# Designing a minibinder for a HicB-like antitoxin

The target is a HicB-like antitoxin domain-containing protein from candidate-phyla bacteria, possibly one domain of it.

Target sequence: MQLNLTSQIWKEGKMYVSYNPELDISTCGRTLNEAKKNLKEAIEAFLEEAEKMGTLKQILKESGFVLEKRKWQAPEFLGWERIPIAI

Starting binder, 72 residues: RESPIEEFLRSRGGRKSSFAFEILRADSEEEVRRIADRNGQVELIIRAFSKSSSETVRRQGEHLAAIVEAAR

The two are predicted to dock like this:
């Protein structure tokens, strides 16, 4: 199964926090690339364990994934935007 | 002596993100129970992360397990 999932990276002090909104998974790293790698590995571990427990299909459905022609499709990602706000 | 990553994971404040990550950064057992009651995935995350090839992810899972167990 091949999925394209979202990685949002935030800097908090010297650390980088990575977040996947489709599955609600976070981890961190000492560099941007480390945080990205750790998030990928965390997602892979999560999906593998969910499959072993027999809960993968239900979890994906509850997370907004759609099963089409025996292939899971992640929620459609359309982009990001930084919106300037004056207070 | 804790690694910088472990110290960061237990620091208070910062941007909230995933539900399980909020548990790592909670400042009381009461808050941990409140957060855990809202999300049934915590046990799956603990089990999955402990098996990751990433040391950071494994340590995150271990810290999460300890905090949740202490709050029961």
């Amino acid at each position: 199964m091949q999925l394209n999932l979202t990685s949002q990276i935030w800097k908090e002090g010297k650390m980088y926090v990575s977040y996947n909104p489709e599955l609600d998974i976070s981890t961190c790293g000492r560099t941007l690339n480390e945080a990205k790698k750790n998030l990928k590995e965390a997602i892979e571990a999560f999906l593998e364990e969910a499959e072993k427990m027999g809960t993968l299909k239900q979890i994906l459905k509850e997370s907004g994934f759609v099963l089409e022609k025996r292939k899971w499709q992640a929620p459609e990602f359309l982009g990001w935007e930084r919106i300037p706000i004056a207070i | 002596r804790e690694s910088p990553i472990e110290e960061f994971l237990r620091s208070r404040g910062g941007r909230k993100s995933s539900f399980a990550f909020e548990i790592l950064r909670a400042d009381s057992e009461e808050e941990v129970r409140r957060i855990a009651d809202r999300n049934g995935q915590v046990e799956l995350i603990i089990r999955a992360f402990s098996k990751s090839s990433s040391e950071t992810v494994r340590r995150q899972g271990e810290h999460l397990a300890a905090i949740v167990e202490a709050a029961r």

The site has a strand face, including target Trp10, Glu12, Met15, Val17, Tyr19 and Asp24 through Gly29, and a helical face, including target Asn38, Glu41, Ala42, Ala45, Phe46 and Glu49. Binder helices 1 and 2 and their connecting loop meet the strands, while helices 4 and 5 mainly cover the helical face.

Every structure and effect on binding described here is predicted by computation rather than measured. Each design is made from, and compared with, the best so far, called the current lead.

## The binder's N-terminus and helical contacts

What happens with E2L, in the binder's opening loop?

Result: The design ranks worse. Binder Glu2 has no lasting target contact, yet with leucine there the binder cannot be placed reliably. The contacts do not explain why.

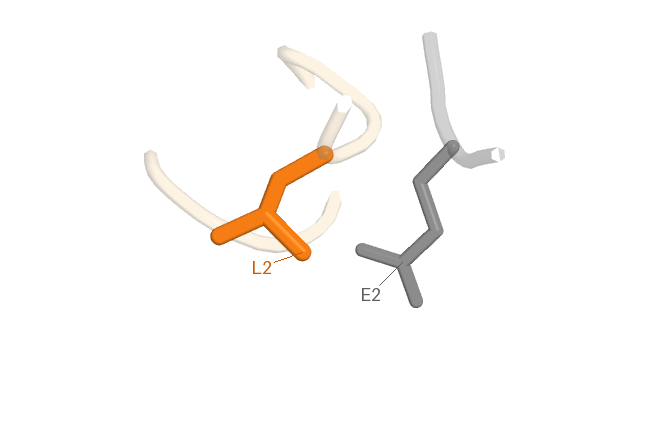
E2L, with no target residue near enough to draw; close-ups show the old side chain gray, the new one orange and target residues blue. Throughout, dashed lines are the polar contacts of just the one model drawn; only those that persist from model to model count as bonds in the text.

How does F8Y/G14D/F21L/F49W compare?

Result: Computed binding goes down sharply, and the docking becomes uncertain. Binder Phe8 and Phe21 originally rest on the strands, Phe49 meets target Ile25 and Ala42, and Gly14 grazes target Glu12. Reshaping these aromatics may spoil the fit, and aspartate may repel Glu12, but no single change can be blamed.

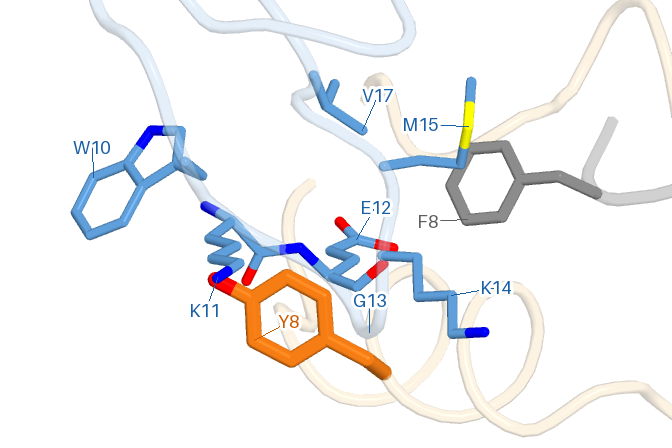
F8Y, overlaid on the earlier design's pose, near target Trp10, Glu12, Met15 and Val17.

What does F8V do in helix 1?

Result: It ranks far better and becomes the current lead. Valine keeps phenylalanine's contacts with target Met15, Val17 and Cys28 but no longer reaches Glu12. A compact nonpolar group may suit this patch without crowding the acid. Elsewhere, binder Glu2 gains a backbone hydrogen bond to target Arg30, while binder Thr56 loses its packing against target Asn38.

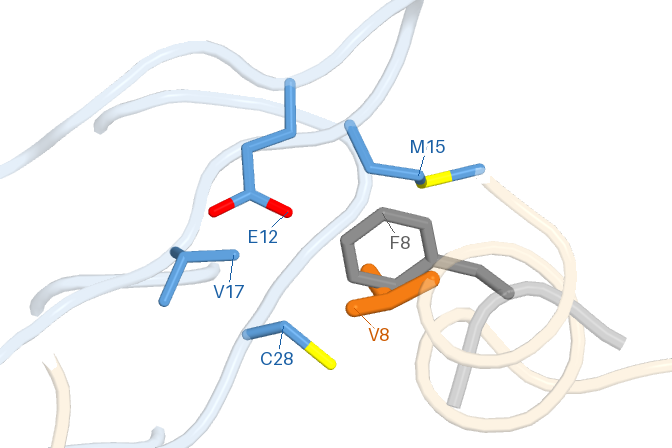
F8V beside target Glu12, Met15, Val17 and Cys28.

How does A48V fare in helix 4?

Result: This design ranks far worse. Binder Ala48 lies against target Ala45 and Glu49, whereas valine yields no dependable bound arrangement. The helices probably approach too closely for a branched side chain.

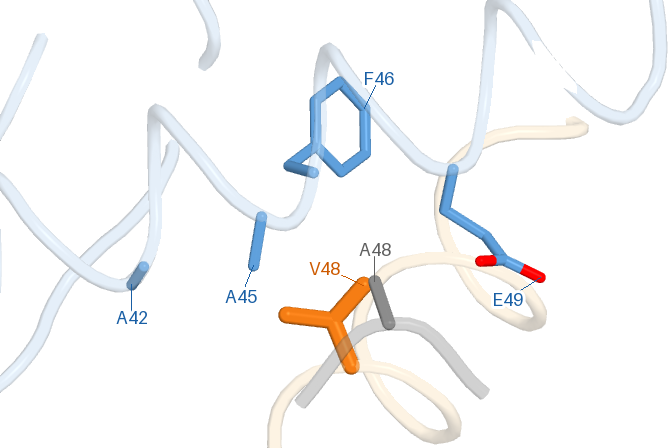
A48V facing target Ala42, Ala45, Phe46 and Glu49.

## Around the target strand from Asp24 to Thr27

What follows from S18G, just before helix 2?

Result: Computed binding goes down. Binder Ser18 nestles among target Tyr19, Asp24, Ile25 and Ser26, with a backbone hydrogen bond to Ser26. Glycine only skims this surface. Binder Ser17 picks up contacts with Tyr19 and Ser26, apparently too little to compensate, and binder Val8 loses target Val17.

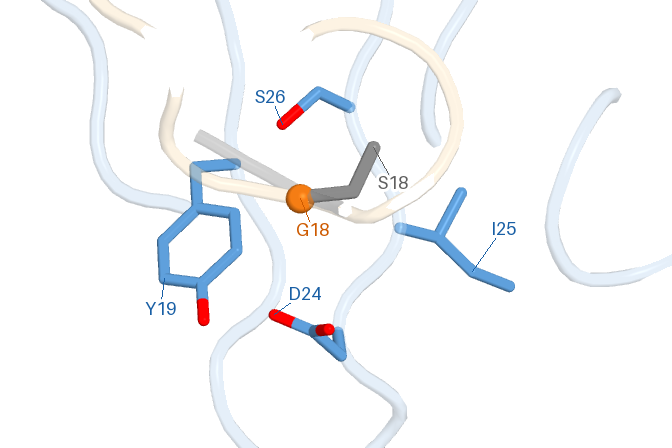
S18G among target Tyr19, Asp24, Ile25 and Ser26.

What is the effect of Q60M in helix 5?

Result: The ranking is about the same, so the current lead stays. Binder Gln60 hydrogen-bonds to target Thr27 and the backbone of Ser26, while methionine keeps only the packing against Thr27. Those bonds may offer little net gain over bonding to water.

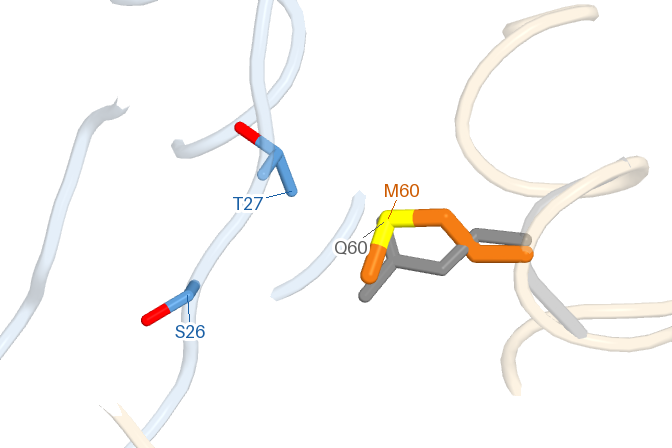
Q60M next to target Ser26 and Thr27.

Where does S18A rank?

Result: It ranks worse. Alanine still meets target Tyr19 and Asp24, but gives up contact with Ile25 and Ser26, including the backbone hydrogen bond. Serine's hydroxyl may help seat this loop against the strand.

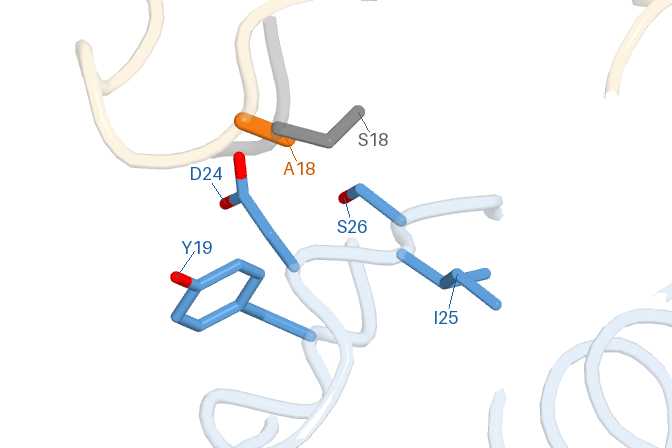
S18A with target Tyr19, Asp24, Ile25 and Ser26.

What comes of R47K/F49Y/S52F/Q60R, spanning helices 4 and 5?

Result: Computed binding goes far down, and no trustworthy complex emerges. In the current lead, binder Arg47 meets target Glu49, binder Phe49 covers target Ala42, binder Ser52 brushes target Glu41 and Ala45, and binder Gln60 bonds to the strand. Added bulk could crowd these sites, but the changes cannot be judged separately.

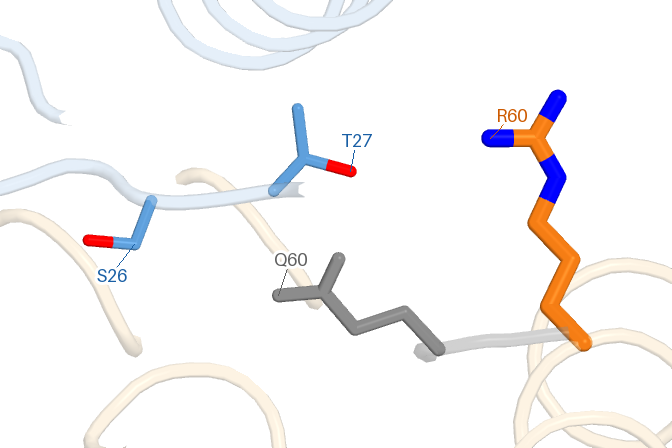
Q60R, overlaid on the earlier design's pose, beside target Ser26 and Thr27.

## The approach to helix 2 and the interface margins

How does the loop change S17F perform?

Result: The design ranks better and takes over as the current lead. Binder Ser17 only brushes the strands, whereas phenylalanine lies against target Trp10, Glu12, Val17 and Tyr19 and makes a backbone hydrogen bond to Tyr19. Covering this largely aromatic patch seems to outweigh the losses: binder Glu7's salt bridge to target Arg30, binder Val8's contact with target Val17, and binder Ser18's backbone bond to target Ser26.

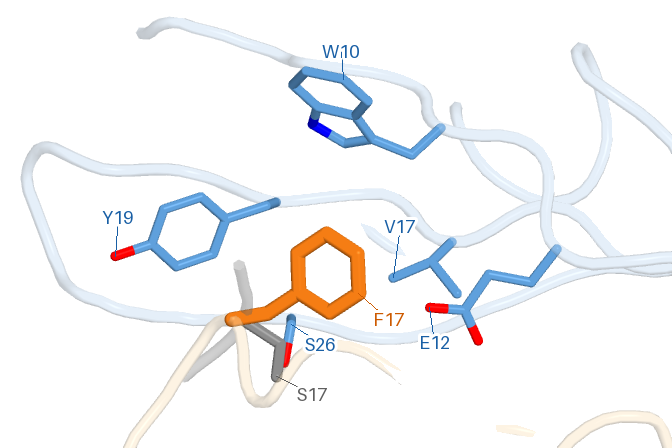
S17F near target Trp10, Glu12, Val17, Tyr19 and Ser26.

What about F19N, at the start of helix 2?

Result: Computed binding goes down. Both residues make a backbone hydrogen bond to target Asp24, so the contacts leave the difference unexplained. Asparagine may support the binder's own helix less well.

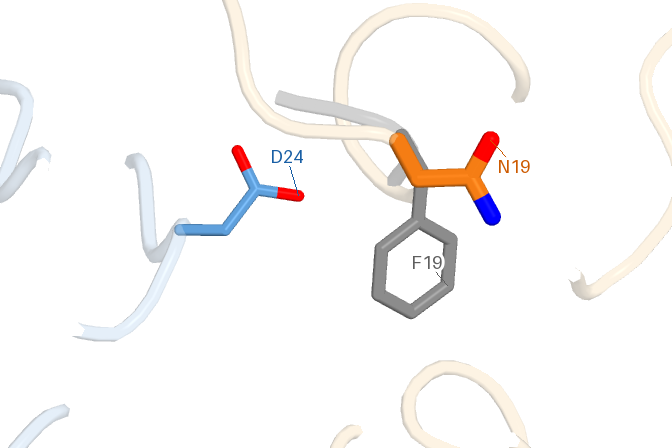
F19N beside target Asp24.

How does F17M compare with the current lead?

Result: It ranks worse. Methionine still reaches target Trp10, Val17 and Tyr19, but loses the Glu12 contact and the backbone bond to Tyr19. Although binder Val8 regains target Val17, a flexible chain probably fits this patch less well than a flat ring.

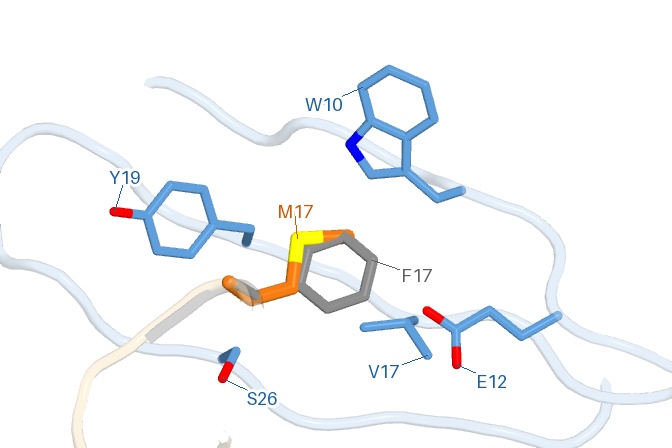
F17M against target Trp10, Glu12, Val17 and Tyr19.

What does Q41N do in helix 4?

Result: Computed binding is essentially unchanged, and the change is not kept. Binder Gln41 touches target Ile59, while the shorter asparagine only grazes Ile59 and Phe46. This contact seems to contribute little.

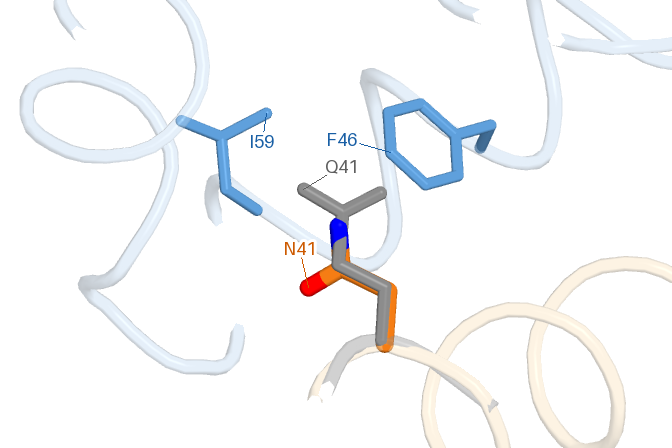
Q41N near target Phe46 and Ile59.

Back in the loop, how does S18I fare?

Result: The design ranks far worse. Binder Ser18 fits against target Tyr19, Asp24 and Ile25 and hydrogen-bonds to Ser26. With isoleucine the binder's placement is uncertain, plausibly because this snug, partly polar spot cannot take a bulky hydrocarbon.

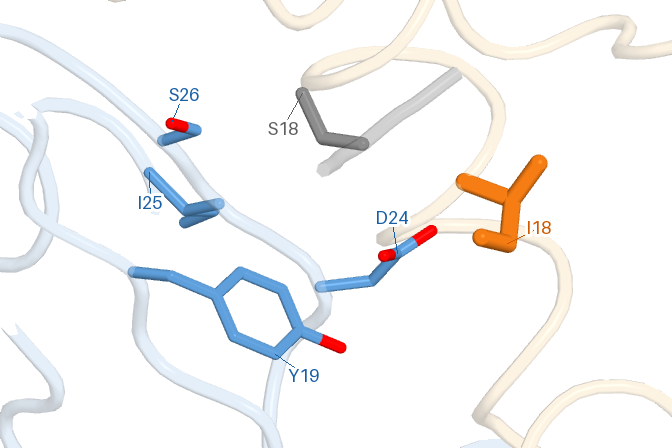
S18I amid target Tyr19, Asp24, Ile25 and Ser26.

And what happens with S18T?

Result: Computed binding goes down steeply. Threonine keeps serine's contacts, including the hydrogen bond to target Ser26, and binder Phe49 gains target Ile25. However, binder Phe17 loses target Glu12 and its backbone bond to target Tyr19, and binder Phe19 loses its backbone bond to target Asp24. The extra methyl may displace the neighboring backbone, so a hydroxyl alone appears insufficient.

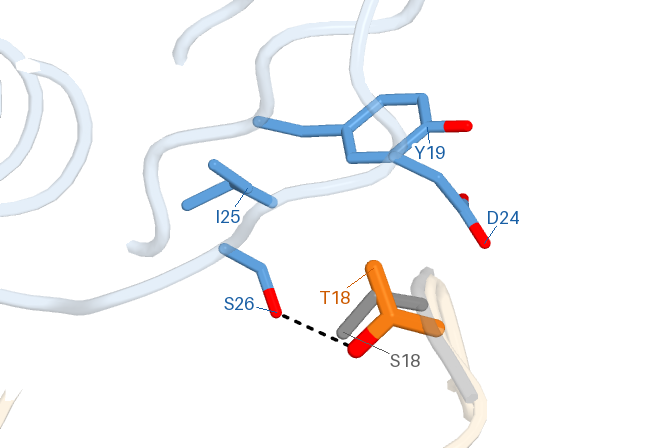
S18T alongside target Tyr19, Asp24, Ile25 and Ser26.

Where does S11D/S18G/A20L/S54N rank?

Result: It ranks better, and all four changes pass into the current lead. Binder Leu20 reaches target Ile25, where alanine had no steady contact. Binder Asn54, like serine, bonds to target Asn38 and Glu41, but the Glu41 bond now comes from its side chain. Binder Gly18 makes only light contact, and Asp11 brings a negative charge near target Glu12.

Binder Phe17 shifts its backbone bond from target Tyr19 to Ser26 and leaves Glu12. Binder Glu7 regains its salt bridge to target Arg30, binder Phe19 settles against target Asp24, and binder Arg15 loses target Trp10. Since S18G alone ranks worse in an earlier lead, its new surroundings may offset its cost, but no change can be credited individually.

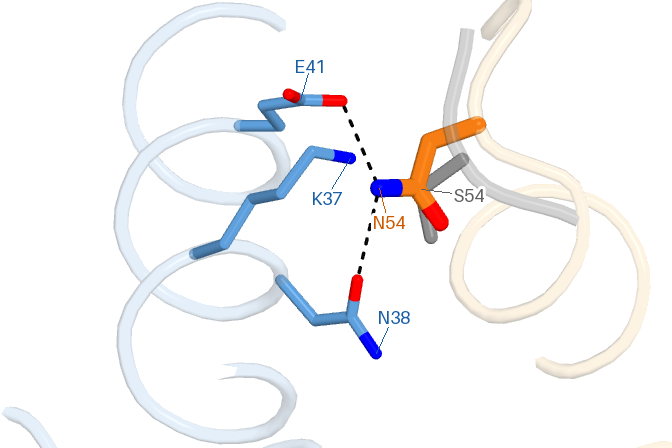
S54N with target Lys37, Asn38 and Glu41.

## The strand face and the patch around target Phe46

What is the outcome of F21Y in helix 2?

Result: This design ranks far worse. Binder Phe21 rests on target Val17, Ser26 and Thr27. Tyrosine loses that packing and hydrogen-bonds to target Glu12 instead, suggesting that satisfying the hydroxyl draws the ring out of its seat.

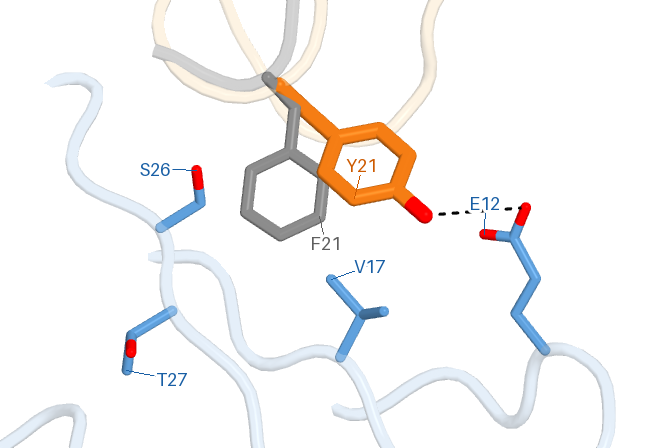
F21Y among target Glu12, Val17, Ser26 and Thr27.

How does Q41E affect the design?

Result: The ranking hardly moves, and glutamine stays. Binder Gln41 now has no persistent target contact, and glutamate merely skims target Phe46. The position is probably exposed enough to tolerate a charge.

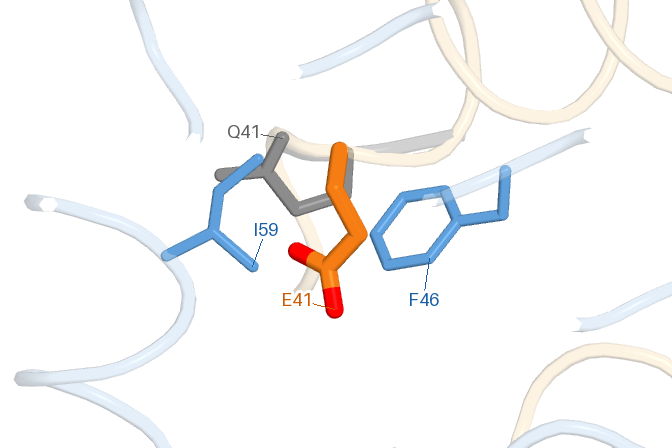
Q41E near target Phe46 and Ile59.

What does F17Y do in the loop?

Result: Computed binding holds about level, so phenylalanine remains. Tyrosine preserves the contacts with target Trp10, Val17 and Tyr19 and the backbone bond to Ser26. It adds packing and a hydrogen bond to target Glu12, while binder Thr56 loses its bond to target Asn38. Unlike in F21Y, the ring keeps its partners, which may be why this hydroxyl is tolerated.

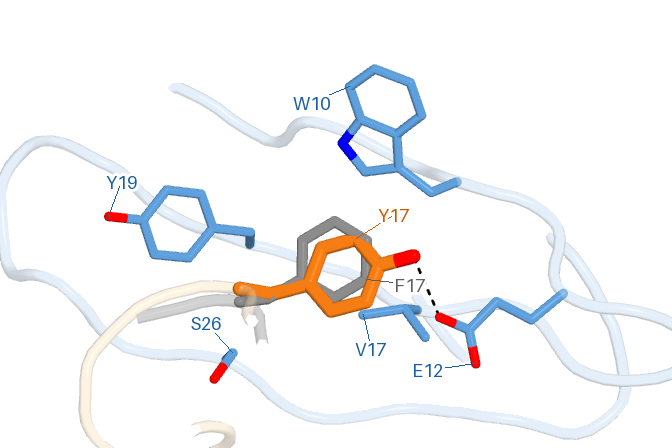
F17Y beside target Trp10, Glu12, Val17, Tyr19 and Ser26.

How does L44F fare in helix 4?

Result: It ranks worse. Phenylalanine retains leucine's contacts with target Phe46, Glu49 and Ala50 and adds Met53. But binder Arg47 loses its packing against target Glu49, and binder Ala48 loses target Ala45. The larger ring may wedge the helices apart.

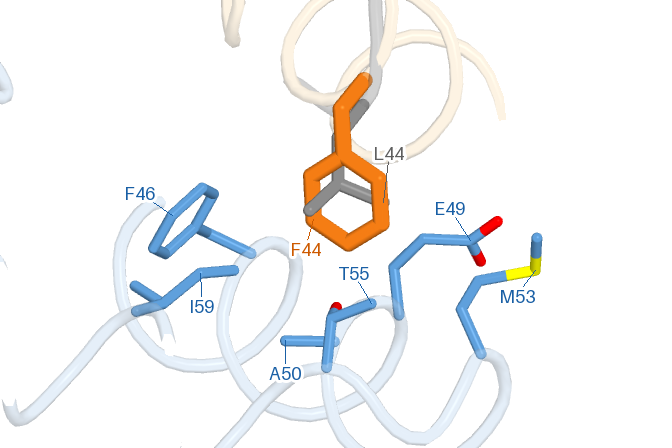
L44F facing target Phe46, Glu49, Ala50 and Met53.

## The whole interface

The best design overall carries F8V/S11D/S17F/S18G/A20L/S54N. It ranks far better than the start, and its interface is predicted with confidence.

Final sequence: RESPIEEVLRDRGGRKFGFLFEILRADSEEEVRRIADRNGQVELIIRAFSKSSNETVRRQGEHLAAIVEAAR

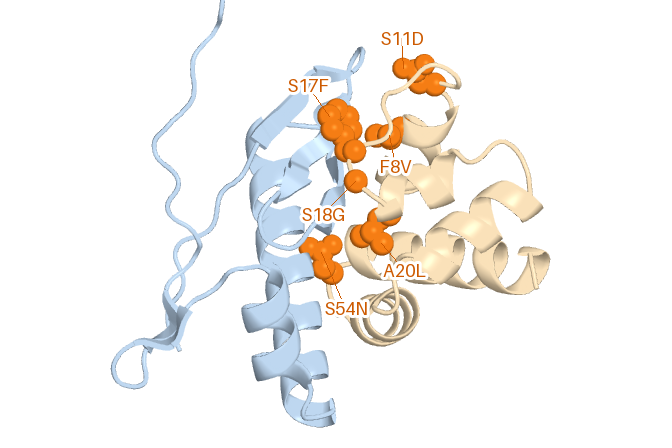
The final complex, with the target pale blue, the binder pale orange and side chains that differ from the start as orange spheres.

On the strand face, the predictions favor compact valine at binder position 8, against target Met15 and Cys28, and an aromatic ring at binder position 17, over target Trp10, Val17 and Tyr19. They prefer phenylalanine to tyrosine at binder position 21 and to asparagine at 19. Binder position 18 does best small: serine outranks every single replacement tried, and glycine advances only together with Asp11, Leu20 and Asn54.

On the helical face, they favor binder Leu44 against target Phe46 and Ala50, and little Ala48 against target Ala45. The modelled interface also includes binder Phe49 over target Ala42, salt bridges from binder Arg47 and Lys51 to target Glu49, and hydrogen bonds from binder Asn54 to target Asn38 and Glu41, though none of these is tested alone. Binder position 41 tolerates asparagine or glutamate, and 60 tolerates methionine.

The predictions argue against branched side chains at binder positions 18 and 48, a ring at 44 and leucine at 2. Above all, they disfavor gaining a contact at the expense of packing or backbone bonds already in place.